# A minibinder on the strand edge of an AsnC-type protein

The binder covered an exposed β-strand edge of the target, an HTH asnC-type domain-containing protein from Pseudomonadota, together with the helix beside it. This surface offered backbone groups for strand pairing, a patch of leucines and valines, and a rim of charged side chains. The 82-residue starting minibinder laid its third strand along the edge and its first helix across the leucines.

Target sequence: MKGSTMLERLDKVDIAISERLQRDGRLSNVKLAEQLSLSEASCWRKQKRLEECGVIEGYQAILNRRKLGLGVMAFVQISCSDHSEEATEKFEKIIASAPQVLSCHNTTGEADFLLQVVASDLDSYSRFVEKVLRKLPGVLSIRSNLSLREMKTTHRFPVAELLSI

Starting binder: SEYRERRDDLARQMDRVIEAWRRAADDDDDDGDRFTLSVRLDPIPGDPGLATLTATGIFRNDEGRPVREELSVQVDREYARR

Backbone model:
Amino acid sequence: MKGSTMLERLDKVDIAISERLQRDGRLSNVKLAEQLSLSEASCWRKQKRLEECGVIEGYQAILNRRKLGLGVMAFVQISCSDHSEEATEKFEKIIASAPQVLSCHNTTGEADFLLQVVASDLDSYSRFVEKVLRKLPGVLSIRSNLSLREMKTTHRFPVAELLSI
Amino acid sequence: SEYRERRDDLARQMDRVIEAWRRAADDDDDDGDRFTLSVRLDPIPGDPGLATLTATGIFRNDEGRPVREELSVQVDREYARR
Repeated sequence: MKGSTMLERLDKVDIAISERLQRDGRLSNVKLAEQLSLSEASCWRKQKRLEECGVIEGYQAILNRRKLGLGVMAFVQISCSDHSEEATEKFEKIIASAPQVLSCHNTTGEADFLLQVVASDLDSYSRFVEKVLRKLPGVLSIRSNLSLREMKTTHRFPVAELLSI
Repeated sequence: SEYRERRDDLARQMDRVIEAWRRAADDDDDDGDRFTLSVRLDPIPGDPGLATLTATGIFRNDEGRPVREELSVQVDREYARR
């Protein structure tokens, strides 16, 4: 029996469940089963398996940051001189504890890290850079590019593209 | 438009950041070592009414290491004349 194959392949129902729930995570089991023409029991078991195997990592509300007063979104390129394991671990710990940082990627190219940071305004952003980013181990440069207009933001993956005929 | 209003609002906020950076540079440096502030304007190649305003500062952290910091916004040409 191939226990790990759930992580390798998703069937059409798995993809349909995932697609519906990523659009509306508050969709009840009754409604989901109805939309997919499944029994409620079958739908519940498939959804539970997707949660248990980690395809569905969780459920959370999607918030409007501007209505919350988080008016600044910055994309931050950071270059560092120290790539040792010790410096990297300290870097990761600092970033993990900074709620203003929405994402941090170790990227290819000239910069070492690309961060996405939110703040209420530039003054608070500048203070965050001073108190947190400027203190990162081995940091040499911090380049901040501000988002002027969010032309598309989504938390949805194109899972429908995974379906075959 | 909301885009123009947002751009202009960020430019006004940038003025305050630049002033704060200038004060930090003045307060910290009597031996001429490491705090510099430069501001530049670069035209945007497809939009002659706009420019990128970039502030670059070199600051020392608590451990004395210099860190280069760069922040940019978009401004219109009327801002550049001021």

All structures and outcomes here were computed, and none was confirmed by experiment. Each mutant was made from the running best and compared with it.

## 1. Pro66→Trp and Leu71→Asp

With Pro66→Trp and Leu71→Asp, both in the binder's third strand, the predicted interaction was severely undermined. Pro66 had only grazed target Val139 and Leu140, while Leu71 had rested against target Leu146. The mutant could not be placed reliably, so it had no new contacts to interpret. A carboxylate beside a leucine would plausibly be costly to bury, but the bulky tryptophan could also have been responsible. The starting design remained the running best.

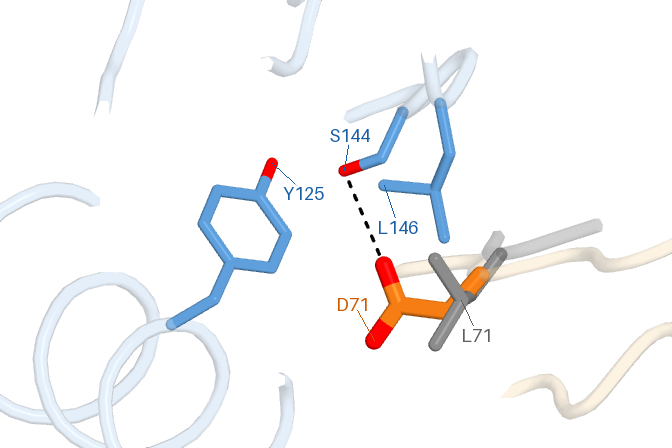
The Leu71→Asp site, with the old side chain in gray, the new one in orange, and target Tyr125, Ser144 and Leu146 in blue. Here and below, any dashes link polar atoms that lie close in one sampled model; the text counts only contacts that most of the models share.

## 2. Glu69→Asp and Leu71→Ile

Next came Glu69→Asp and Leu71→Ile in the same strand, and the prediction was enhanced binding. The shorter Asp69 kept the salt bridge to target Arg134 but gave up contact with target Val129. Ile71 touched target Ser144 as well as Leu146. Nearby, binder Ser72 gained a backbone hydrogen bond with Ser144, lengthening the strand pairing, while binder Glu70 stopped leaning on target Arg143.

A β-branched isoleucine suits a strand and may have steadied the pairing, though neither replacement was tested alone. Both were carried forward.

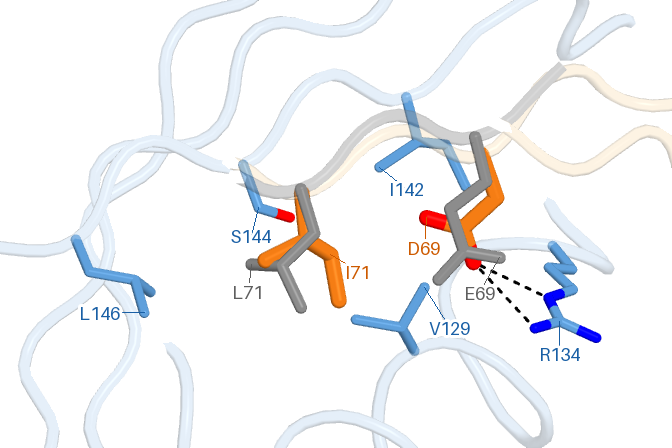
Glu69→Asp and Leu71→Ile, with target Val129, Arg134, Ile142, Ser144 and Leu146.

## 3. Ala20→Arg

In terms of predicted binding, Ala20→Arg made the binder superior to the running best. The alanine, in the first helix, had made no lasting contact. Arginine reached the target helix, forming salt bridges with Asp123 and Glu130, hydrogen bonding to Ser126 and lying against Arg127. Binder Trp21 switched its hydrogen bond from Ser126 to Glu130, and binder Asp62 lost its packing and salt bridge with target Lys135.

Engaging the acidic residues apparently outweighed both that loss and the like charge of Arg127. This mutant became the running best.

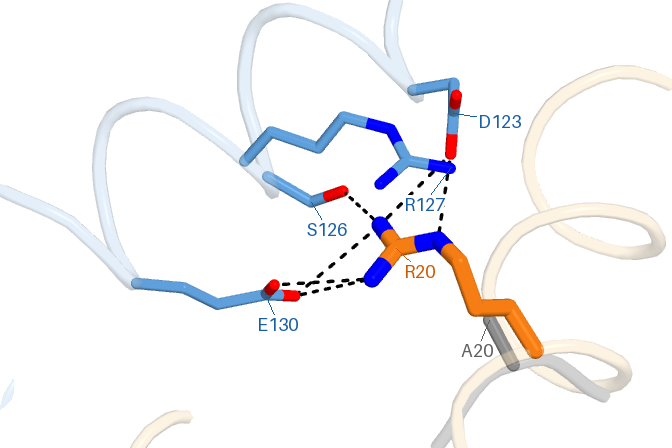
Ala20→Arg, with target Asp123, Ser126, Arg127 and Glu130.

## 4. Gln74→Glu

For the Gln74→Glu mutant, modelled binding was about the same. Both side chains lay against target Leu148 from the binder's third strand. They are similar in shape, and the added charge found no partner, which probably explained the indifference. Gln74 was retained.

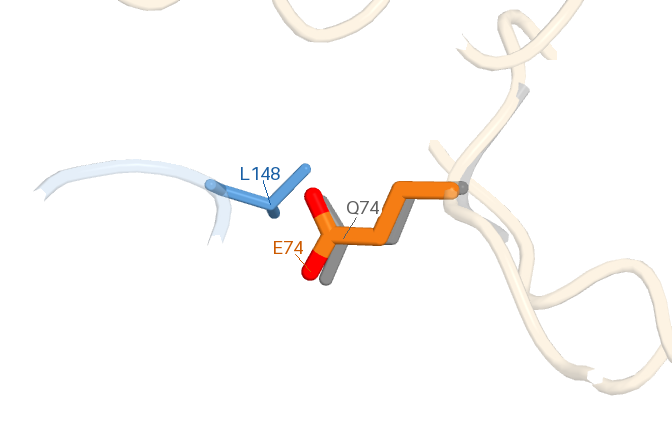
Gln74→Glu, with target Leu148.

## 5. Gln13→Leu

Once the binder acquired Gln13→Leu, the complex was predicted to be less stable. From the first helix, glutamine had both touched target Leu122 and hydrogen bonded to its backbone. Leucine preserved the packing but had no polar group for the bond. I inferred that the amide was worth more here than extra hydrophobic surface. The replacement was dropped.

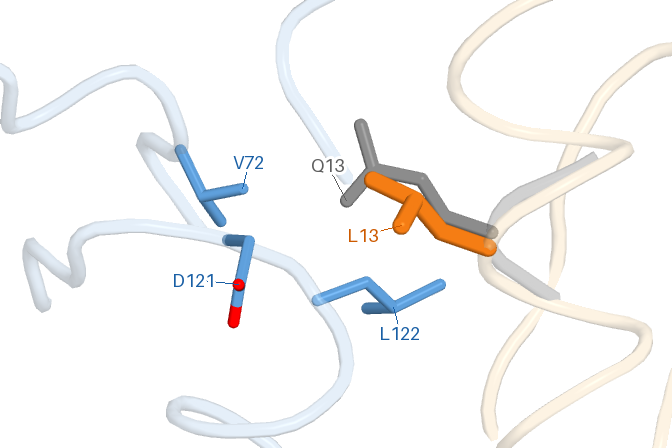
Gln13→Leu, with target Val72, Asp121 and Leu122.

## 6. Arg4→Glu

With Arg4→Glu, the computed interaction was essentially undisturbed. Neither residue made a steady target contact from this position early in the first helix, so even a charge reversal had little to act on. The running best kept Arg4.

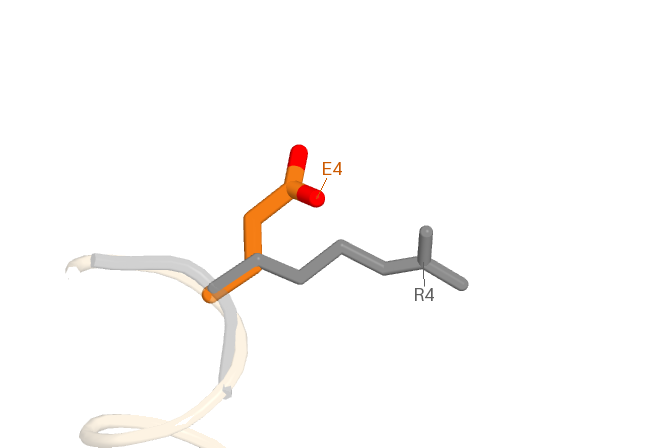
Arg4→Glu, with no target residue close enough to be drawn.

## 7. Arg6→Ile

For Arg6→Ile, the prediction was no real change in binding. The arginine, also in the first helix, had lain against target Arg66 and Leu148, bringing two positive charges together. Isoleucine removed that repulsion but only brushed those residues. The relief and the lost packing may have cancelled, or the position may simply have mattered little. The replacement was not kept.

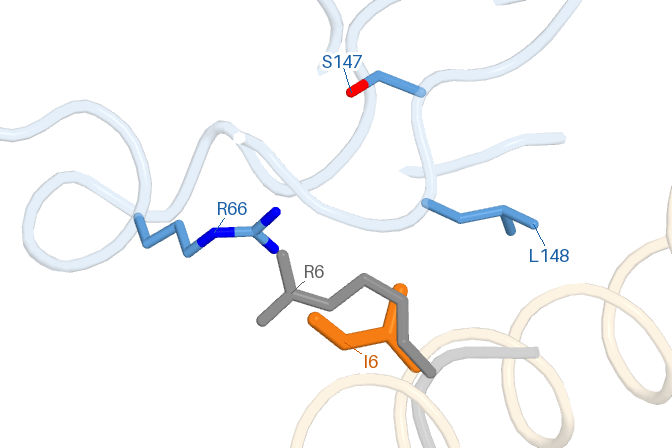
Arg6→Ile, with target Arg66, Ser147 and Leu148.

## 8. Thr52→Ile

As for expected binding, Thr52→Ile left the binder on par with the running best. This position in the second strand had no persistent target contact before or after, so the added hydrophobic surface presumably went unused at the interface. Thr52 stayed.

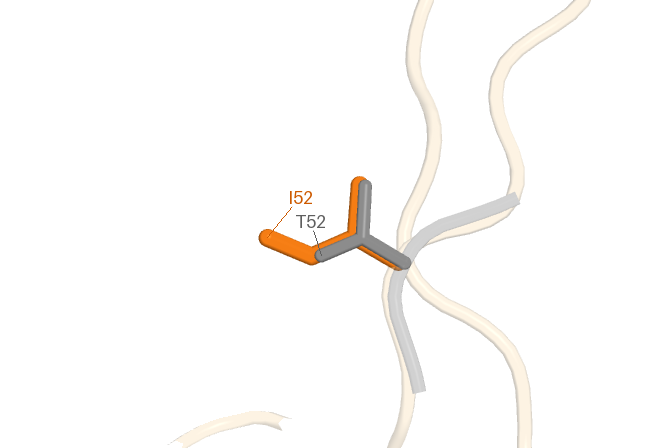
Thr52→Ile, with no target residue within drawing range.

## 9. Asp30→Ala and Glu63→Ala

The mutant carrying Asp30→Ala and Glu63→Ala was predicted to bind much as the running best did. Both replacements removed negative charge from binder loops, where neither the acids nor the alanines engaged the target steadily. Neither was carried forward.

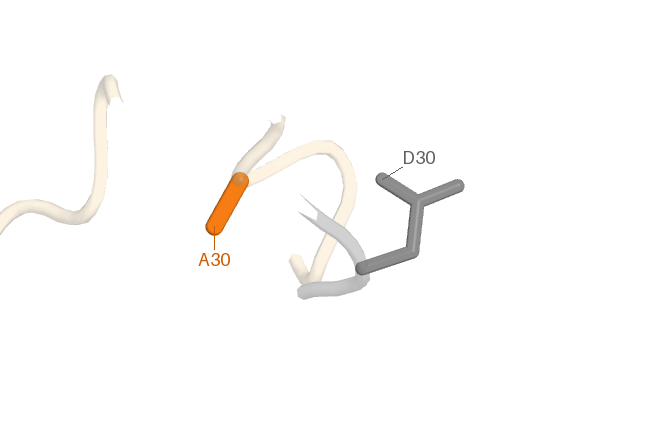
Asp30→Ala, with the old binder laid onto the new pose and no target residue near enough to draw.

## 10. Asp28→Ala

When the binder took on Asp28→Ala, the modelled complex was about as stable as before. This was another loop acid without a regular partner on the target, and alanine found none either. The running best was unchanged.

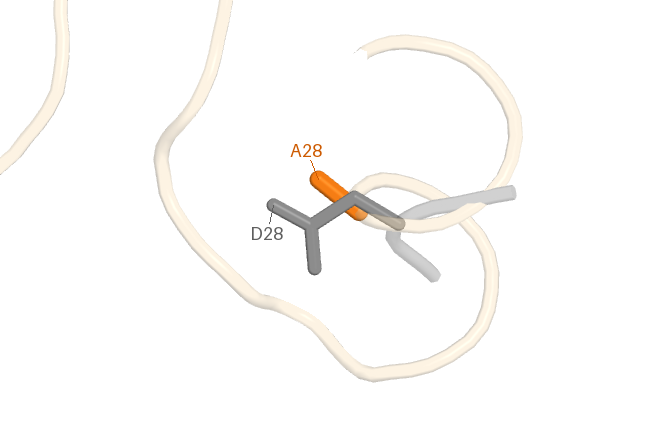
Asp28→Ala, with no target residue close enough to appear.

## 11. Arg6→Leu and Arg65→Asp

After Arg6→Leu and Arg65→Asp, the predicted interaction was neither reinforced nor undermined. Leu6 met target Arg149 in place of Arg66 and Leu148. In the third strand, Arg65 had only skimmed target Ser81 and Leu140, and aspartate made no steady contact. Further along, binder Val73 gained packing against target Leu146 while binder Gln74 lost Leu148. It looked like an even trade of peripheral contacts, and neither replacement was kept.

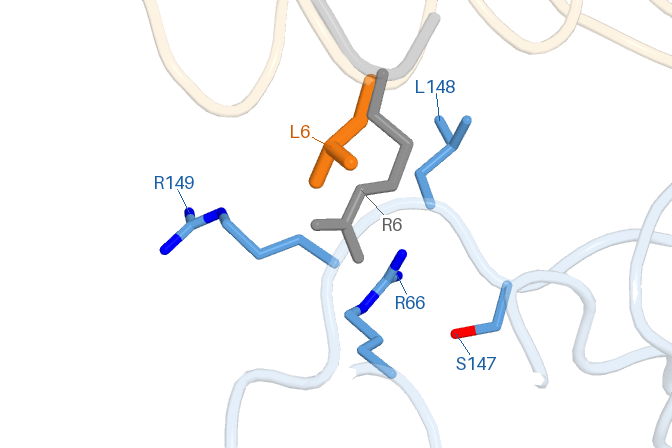
Arg6→Leu, with target Arg66, Ser147, Leu148 and Arg149.

## 12. Arg20→Glu and Arg65→Thr

Arg20→Glu was tried together with Arg65→Thr, and the prediction was reduced binding. Glu20 lost the arginine's salt bridges, hydrogen bond and packing, and set a negative charge near target Asp123. Binder Trp21 moved its hydrogen bond from target Glu130 back to Ser126, and binder Ile71 picked up a contact with target Leu146 that had lapsed in the running best. Thr65 had no lasting partner.

The charge reversal at position 20 was the likelier cause, since Arg20 had helped on its own and mutant 11 had tolerated losing Arg65, but this pair did not isolate it. Both replacements were discarded.

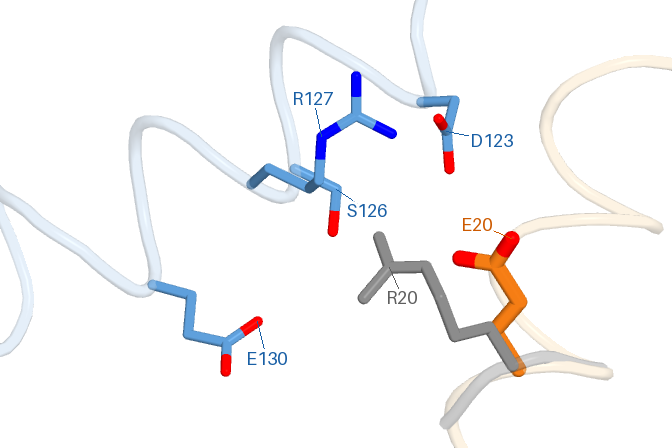
Arg20→Glu, with target Asp123, Ser126, Arg127 and Glu130.

## 13. Arg6→Ile and Asp27→Glu

In computed binding, Arg6→Ile with Asp27→Glu put the binder level with the running best. This time Ile6 rested on target Leu148, without the arginine's contact with target Arg66. Position 27, at the far end of the first helix, made no steady contact as either acid. Position 6 again seemed permissive, and neither replacement was adopted.

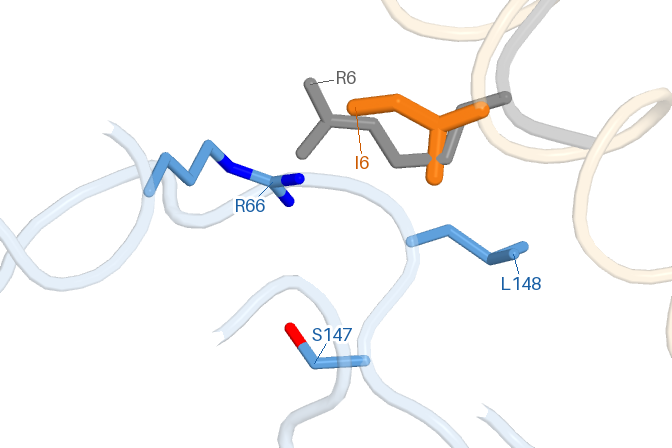
Arg6→Ile in this mutant, with target Arg66, Ser147 and Leu148.

## 14. Val17→Phe

The Val17→Phe mutant was predicted to bind far worse. From the middle of the first helix, phenylalanine touched target Leu122 and Ser126 just as valine had, and binder Ile71 even gained contacts with target Leu122, Tyr125 and Leu146. The contacts alone did not explain the drop. Possibly the ring was too large for the space between the helices and altered how the binder sat. Val17 was retained.

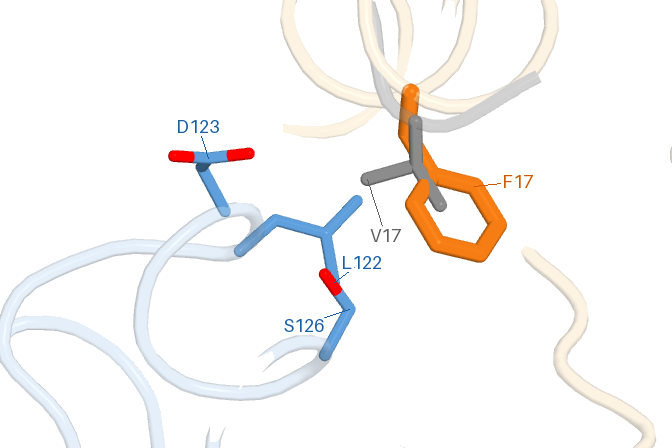
Val17→Phe, with target Leu122, Asp123 and Ser126.

## 15. Glu70→Leu

With Glu70→Leu in the binder, the complex was expected to be roughly as stable as before. Leucine exchanged the salt bridge with target Arg143 for packing against it, and the backbone hydrogen bonds to target Ile142 and Ser144 survived. Binder Arg68 and Ile71 lost their packing against target Ser141 and Ser144, respectively. At this third-strand position, the backbone seemed to matter more than the charge. The replacement was not kept.

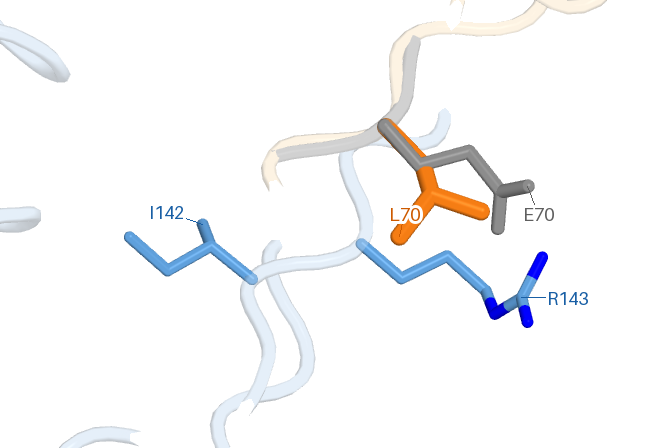
Glu70→Leu, with target Ile142 and Arg143.

## The final design and what the target favored

The overall best was mutant 3, which carried Glu69→Asp, Leu71→Ile and Ala20→Arg. It ranked far above the starting design, and its interface was predicted with confidence.

Final binder: SEYRERRDDLARQMDRVIERWRRAADDDDDDGDRFTLSVRLDPIPGDPGLATLTATGIFRNDEGRPVRDEISVQVDREYARR

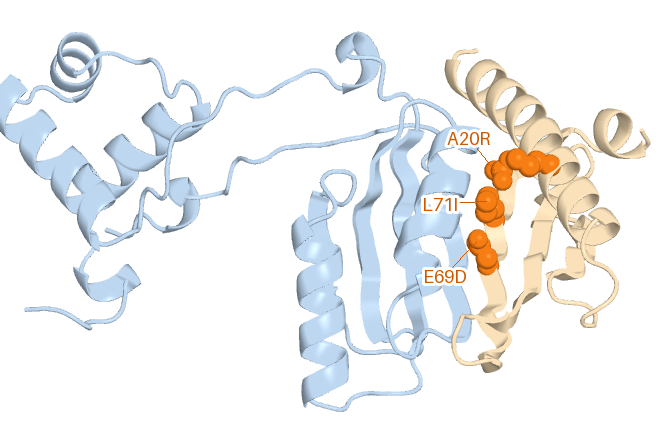
The whole final complex, with the target in pale blue, the binder in pale orange and the side chains that differ from the start as orange spheres.

The predictions favored a binder strand paired with the target's edge, the backbones of binder residues 68, 70 and 72 bonding along target Leu140, Ile142 and Ser144. Position 70 accepted either glutamate or leucine. The preferred combination had aspartate at 69, facing target Arg134, and hydrophobic isoleucine at 71.

On the binder helix, Leu10 and Met14 covered target Leu146 and Leu122, although neither was varied. Positions 4, 6, 65 and 74 tolerated the replacements tried in otherwise neutral mutants, as did positions 27 and 52 and the loop acids tested, but offered no gain. The more selective sites favored a hydrogen-bonding glutamine at 13 for the backbone of target Leu122, a compact valine at 17, and a long, positive arginine at 20 to reach target Asp123 and Glu130. The predictions argued against a purely hydrophobic residue at 13 and a bulky aromatic at 17 and, less directly because they came from paired replacements, against an acid at 20 or aspartate at 71 combined with tryptophan at 66.